# Side-chain replacements in a minibinder against a Chryseobacterium lipocalin-like protein

The target was a lipocalin-like domain-containing protein from Chryseobacterium. Its binding site combined a C-terminal strand available for backbone pairing, a partly hydrophobic helical face and the neighbouring loops.

Target sequence: MCCLILLLFLSLISCRKNTDPVENQLNLVQDTITLNDSIIRMRNHALRQTITGQWTFDTYSDSDKAMFEHFVLDLKNEDDSIKGRYCATADEGKKLDCSTTEYNIHGRIADGKITAEFYSFLGSKDNKGIAEIKLINTYHLEWKIIKSPRPPFHFPKHTLFDIKVTSRGCVYTVRKTDK

Starting binder, 94 residues: GEEEKEQMKELMKEIMLELIEINAGSEEQYEELKEELDEFFDDIKEGEQELEITFSRDGIESVISVIAITDSATGTLTLTLTLDGLSLTLTVKN

Structure prediction before any mutation:
């Protein structure tokens, strides 16, 4: 993205003598700023429409194929706000940090990403961490803790989650119009 | 010039592919739509042409469209991308 904008900019300022093209070139820097703002607004819109759901990450023991880690991130979008909860089951069930009813994640959509505060169900609600959440594509969500709460907590620090619900029955239509 | 018009088409296509990747329900849908974009941008003609893609997921619609307007009198190509009411317009003149 950024490289193409630069190439377009350079192409617009090349090699014309005089007058009218110069006025158009002088406005290009402002057009680039406006373009980036529009892209960010479109990314934020796409996040609002796609982030709601259950996102999972699983690992399995080599010896008996038993589930070793099971992490769930359950997110709900409300305008520019994100509300959610997590569930962490680790070490073949020996470590548990979950709730089925309490929301422990609260965040906002801005600048094409989500920044959220969270707390562990094992500690005080005042013991908050901070995470960044990025939608990589329709299928993958990146969770990264940028400030950890004080231990204990069992949710992962940096993980790529998969969308659990494959019933995103996504169909599309294409319409072409010539005038 | 013509070089700037081709660069603008490539930029718009890249922006649209990013939005399509977020909205597509499968890699197959993404590739099919990429082919539609390639065809649209390769075949822009005098006048007004529109490509509209509607995604429907669990009763929620997202509409991505691009309108290309070619005006031979001014030598202008204008591309307007719209996503559910948000818009972005790029213009190149001869």

Nothing was measured in a lab: both the structures and the outcomes were computed.

In the starting model, the binder's first strand paired with target V171 through K179. Its first helix and later strands covered the target helix around M42, while the loop after that first helix met target T138 and Y139. Each variant was made from, and compared with, the best design so far, called the template.

## E52->T and D84->N

Binder E52, in the first strand, met target R175 through backbone pairing, packing and a salt bridge. Loop residue D84 hydrogen-bonded to target H45. Binding was modelled for the double replacement, and the result was a loss relative to the template.

T52 kept only the backbone bond, N84 left H45, and the binder shifted. Losing either carboxylate could have been responsible.

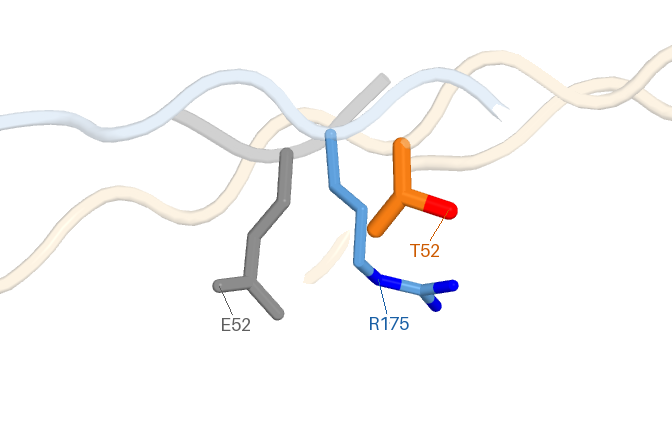
E52->T beside target R175, with the old side chain gray, the new one orange and the target blue. Throughout, dashed lines are the polar contacts of just the one model drawn; the text counts only contacts that most of the models share.

## D84->R

Binder D84 both hydrogen-bonded to and rested against target H45. Once arginine was introduced, the predicted interaction weakened.

R84 still lay against H45 but hydrogen-bonded to target Q49 instead. A short acidic side chain probably suited the histidine better than a long cationic one.

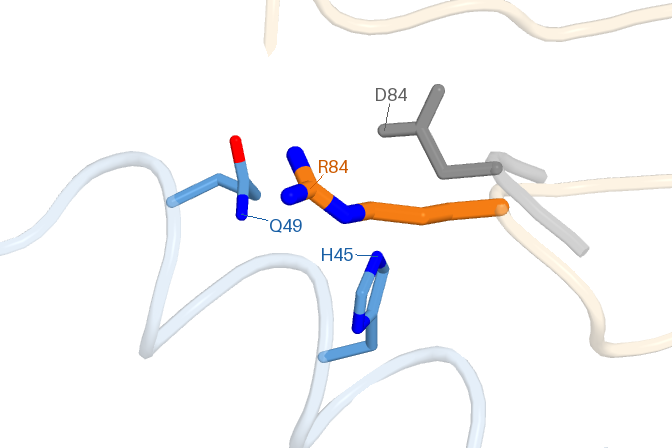
D84->R with target H45 and Q49.

## E52->S

Serine was tried in place of binder E52, the salt-bridge partner of target R175; binding dropped, per the model.

Backbone pairing survived, but the side-chain packing and salt bridge disappeared. With no other contacts changing, this suggested that glutamate's reach and charge added something beyond strand pairing.

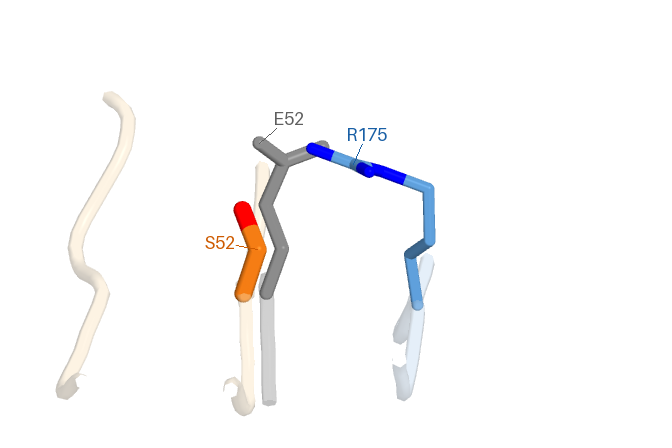
E52->S with target R175.

## L81->I

Binder L81, in the third strand, sat against target M42. Modelling the isoleucine variant gave roughly parity with the template, which stayed in place.

I81 also contacted M42, so either branching pattern seemed able to supply the hydrophobic surface needed there.

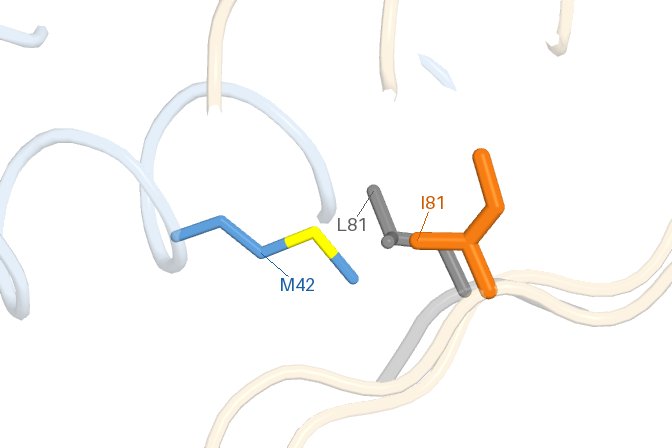
L81->I with target M42.

## L11->Y and E21->K

In the binder's first helix, L11 grazed target L35 and E21 leaned on target N137. With tyrosine and lysine introduced, the modelled interaction weakened.

Y11 found no stable partner, K21 only brushed N137, and binder I22 lost contact with target A46. The added bulk or the charge reversal may have unseated the helix, but the two were not separated.

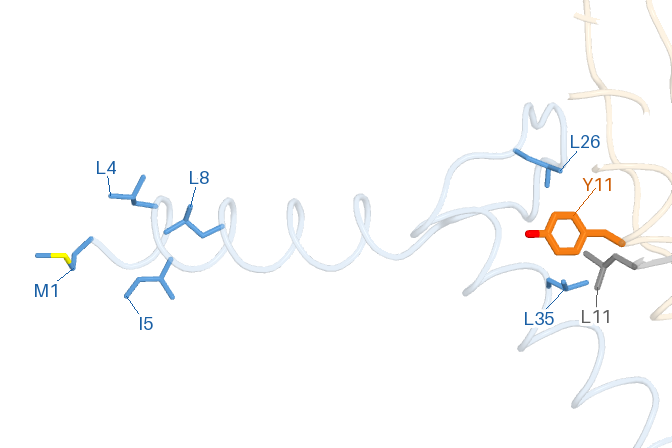
L11->Y with target residues including I5, L8 and L35.

## I22->E and E52->T

Binder I22, late in the first helix, contacted target A46 and made a backbone hydrogen bond to target T138; E52 paired with target R175. Glutamate and threonine were tried, and predicted binding fell sharply.

The binder could not be placed reliably, leaving no contacts to interpret. Putting a charge against a nonpolar patch plausibly compounded the removal of the salt-bridging glutamate.

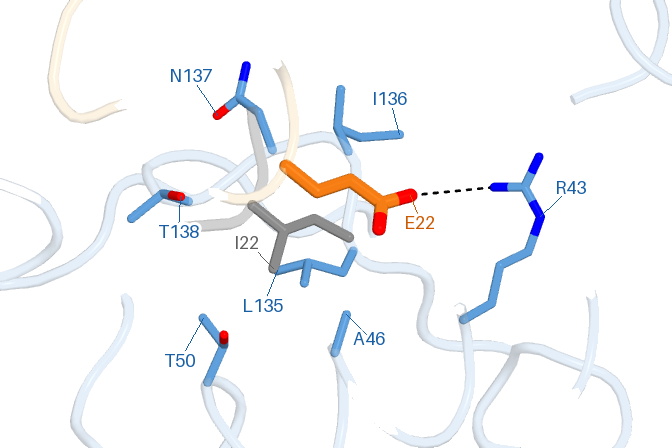
I22->E with target residues including R43, A46, T50 and T138.

## I22->S and D58->E

Binder I22 rested on target A46, while loop residue D58 skimmed target R168 and G169. Computed binding for this pair of replacements showed a large loss relative to the template.

Again, no dependable arrangement emerged. Both variants with a polar residue at 22 fared badly, pointing to a need for hydrophobic bulk, although neither changed that position alone.

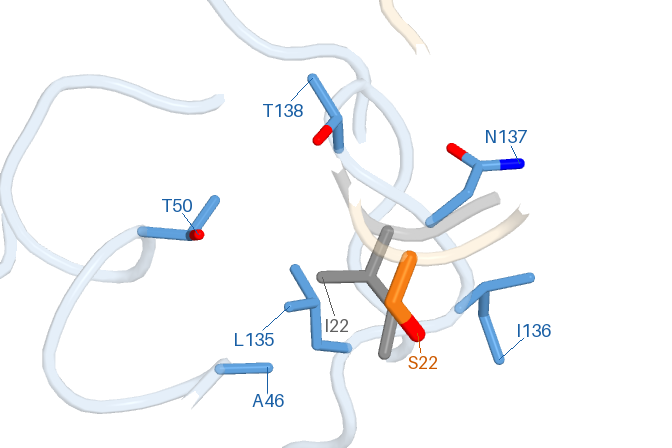
I22->S with target residues including A46, T50 and T138.

## N23->F

Binder N23, at the end of the first helix, had only glancing contact with target Q49, T138 and C170. Once phenylalanine was introduced, the predicted interaction strengthened, and this variant became the template.

F23 settled against target A46 and T50. The ring probably covered helix surface that the small, polar asparagine had left unused. Elsewhere, binder E48 gained a salt bridge to target K179.

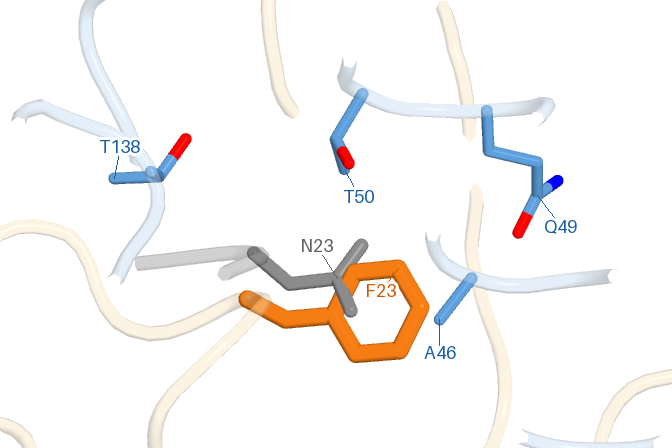
N23->F with target A46, Q49, T50 and T138.

## D58->E and I60->L

In the new template, binder D58 lay against target S167 and R168, and second-strand I60 just reached target Q49. Both conservative replacements were tried; modelled binding held steady, and neither was kept.

E58 contacted target T166 and S167, while L60 remained marginal. This tolerance suggested that I22->S had caused the earlier loss when paired with D58->E.

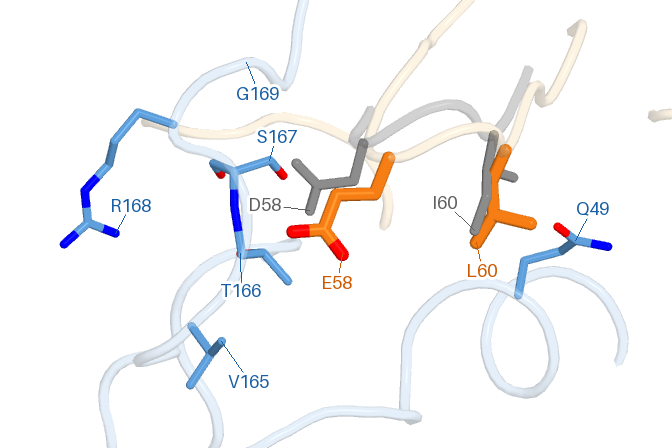
D58->E and I60->L with target Q49 and V165 through G169.

## E4->P and I15->M

In the binder's first helix, E4 had no lasting target contact and I15 touched target I39. Predicted binding for the double variant came out about level with the template, which was retained.

P4 grazed target R16, and M15 reached target I5 and L35 as well as I39. Methionine's flexibility may have offset its wider reach, or proline may have masked a benefit.

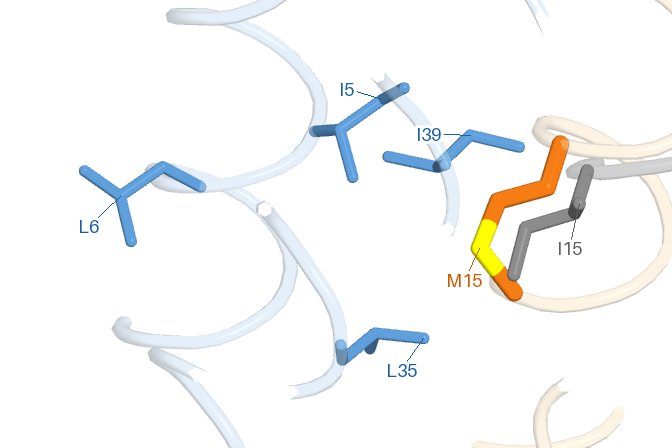
I15->M with target I5, L6, L35 and I39.

## E48->D and D84->P

First-strand binder E48 met target K179 through backbone pairing, packing and a salt bridge. D84 now hydrogen-bonded to target H45 and Q49. With both replacements introduced, the computed interaction weakened greatly.

The shorter D48 lost the salt bridge, and P84 lost the hydrogen bonds. The binder shifted, separating I22 from target A46 and F23 from target T50. Proline may also have distorted its loop, but neither replacement was tested alone.

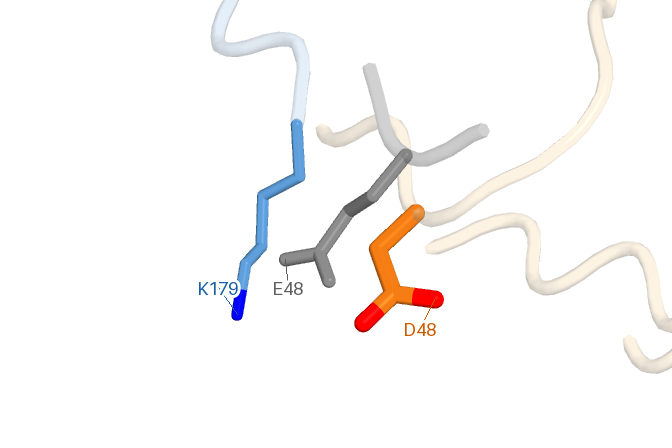
E48->D with target K179.

## G25->P

Binder G25, in the loop after the first helix, made a backbone hydrogen bond to target Y139. Proline was tried; binding stayed about the same, per the model, so glycine remained.

P25 nestled against target T138, Y139 and C170, and binder R57 gained hydrogen bonds to the target backbone. Other bonds, including the one to Y139, disappeared, so gains and losses possibly cancelled.

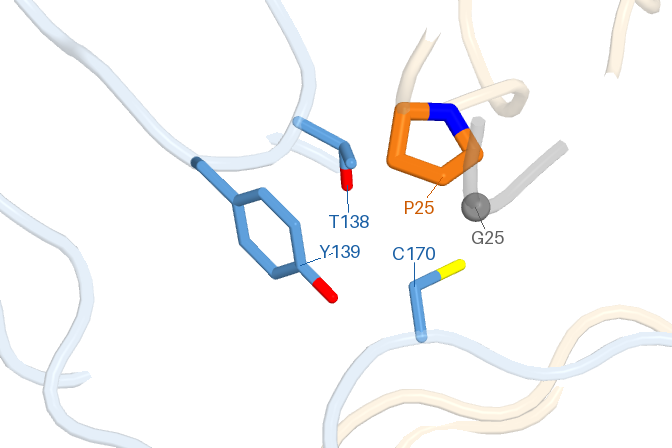
G25->P with target T138, Y139 and C170.

## L11->V

Binder L11 touched target F9 in this template. Binding was computed for the valine variant, and the result was near parity, leaving the template unchanged.

V11 contacted target L8 instead. This part of the interface appeared loose enough to accept a smaller aliphatic side chain.

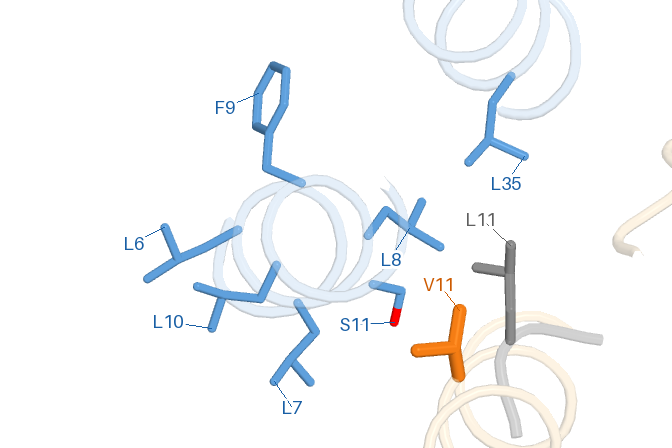
L11->V with target residues including L8, F9 and L35.

## F23->W and L86->F

Binder F23 covered target A46 and T50, and fourth-strand L86 lay against target R41, M42 and H45. Once both larger residues were introduced, the predicted interaction weakened.

W23 kept A46 but traded T50 for target T138, while F86 retained leucine's partners. Binder E18 also lost its salt bridge to target R43. Tryptophan may have been too large, though crowding at 86 could not be excluded.

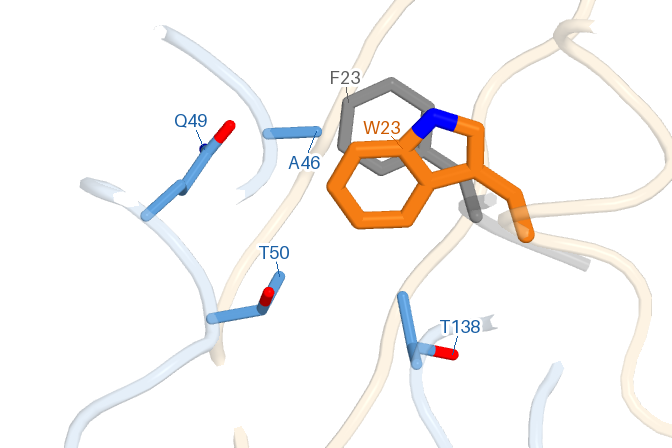
F23->W with target A46, Q49, T50 and T138.

## A24->V and G25->A

In the binder loop, A24 lightly touched target T138 and C170, and the G25 backbone bonded to target Y139. Valine and alanine were tried; binding rose, per the model, and both were carried forward.

V24 formed a backbone-to-backbone hydrogen bond with T138, and A25 fitted against Y139 and C170. Binder L19 and I22 also gained contacts with target R43 and L47, respectively. The pair may have steadied the loop. Proline at 25 had reached similar partners without a gain, so those contacts alone did not explain the result.

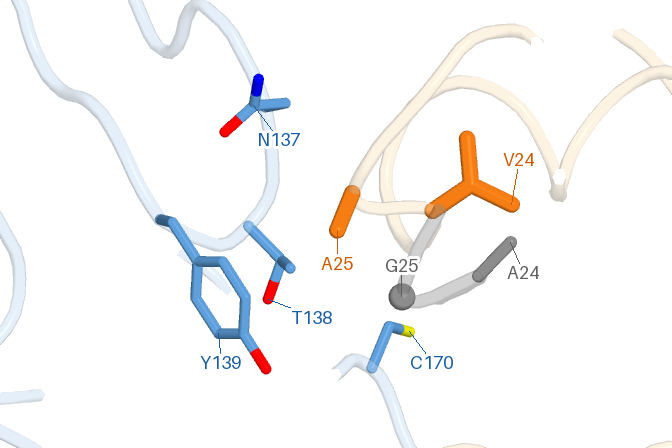
A24->V and G25->A with target N137, T138, Y139 and C170.

## The final design: N23->F, A24->V and G25->A

The best design carried these three replacements. It was predicted to bind far better than the start, with a confidently modelled interface.

Final sequence: GEEEKEQMKELMKEIMLELIEIFVASEEQYEELKEELDEFFDDIKEGEQELEITFSRDGIESVISVIAITDSATGTLTLTLTLDGLSLTLTVKN

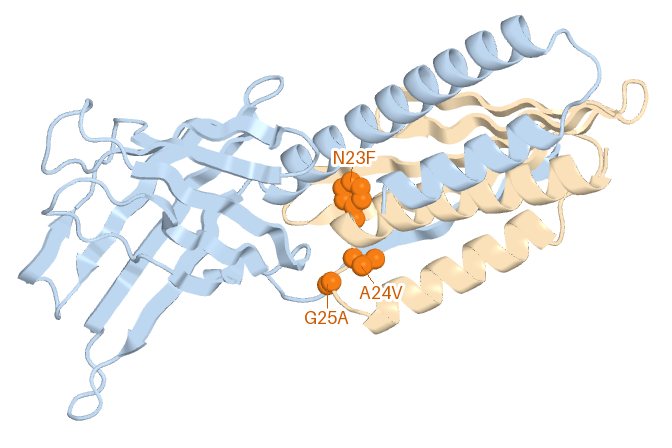
The final complex, with the target pale blue, the binder pale orange and side chains that differ from the start as orange spheres.

## What the target wanted from a binder

The predictions favored a binder strand, residues 48 to 56, paired with the target's C-terminal strand, and glutamates facing its basic residues. Binder E52 opposite target R175 had the clearest support; E36 and E39 bridged to target K176 but were never varied.

Against the target helix, they favored hydrophobic side chains: isoleucine at binder position 22 and phenylalanine at 23 over target A46, and leucine or isoleucine at 81 over target M42. In the binder loops, they favored D84 beside target H45, and V24 together with A25 against target T138, Y139 and C170.

The models argued against serine at binder position 52 and arginine at 84. Polar residues at 22 also looked worth avoiding, as did the pairs D48 with P84, W23 with F86, and Y11 with K21, though that evidence came only from double replacements.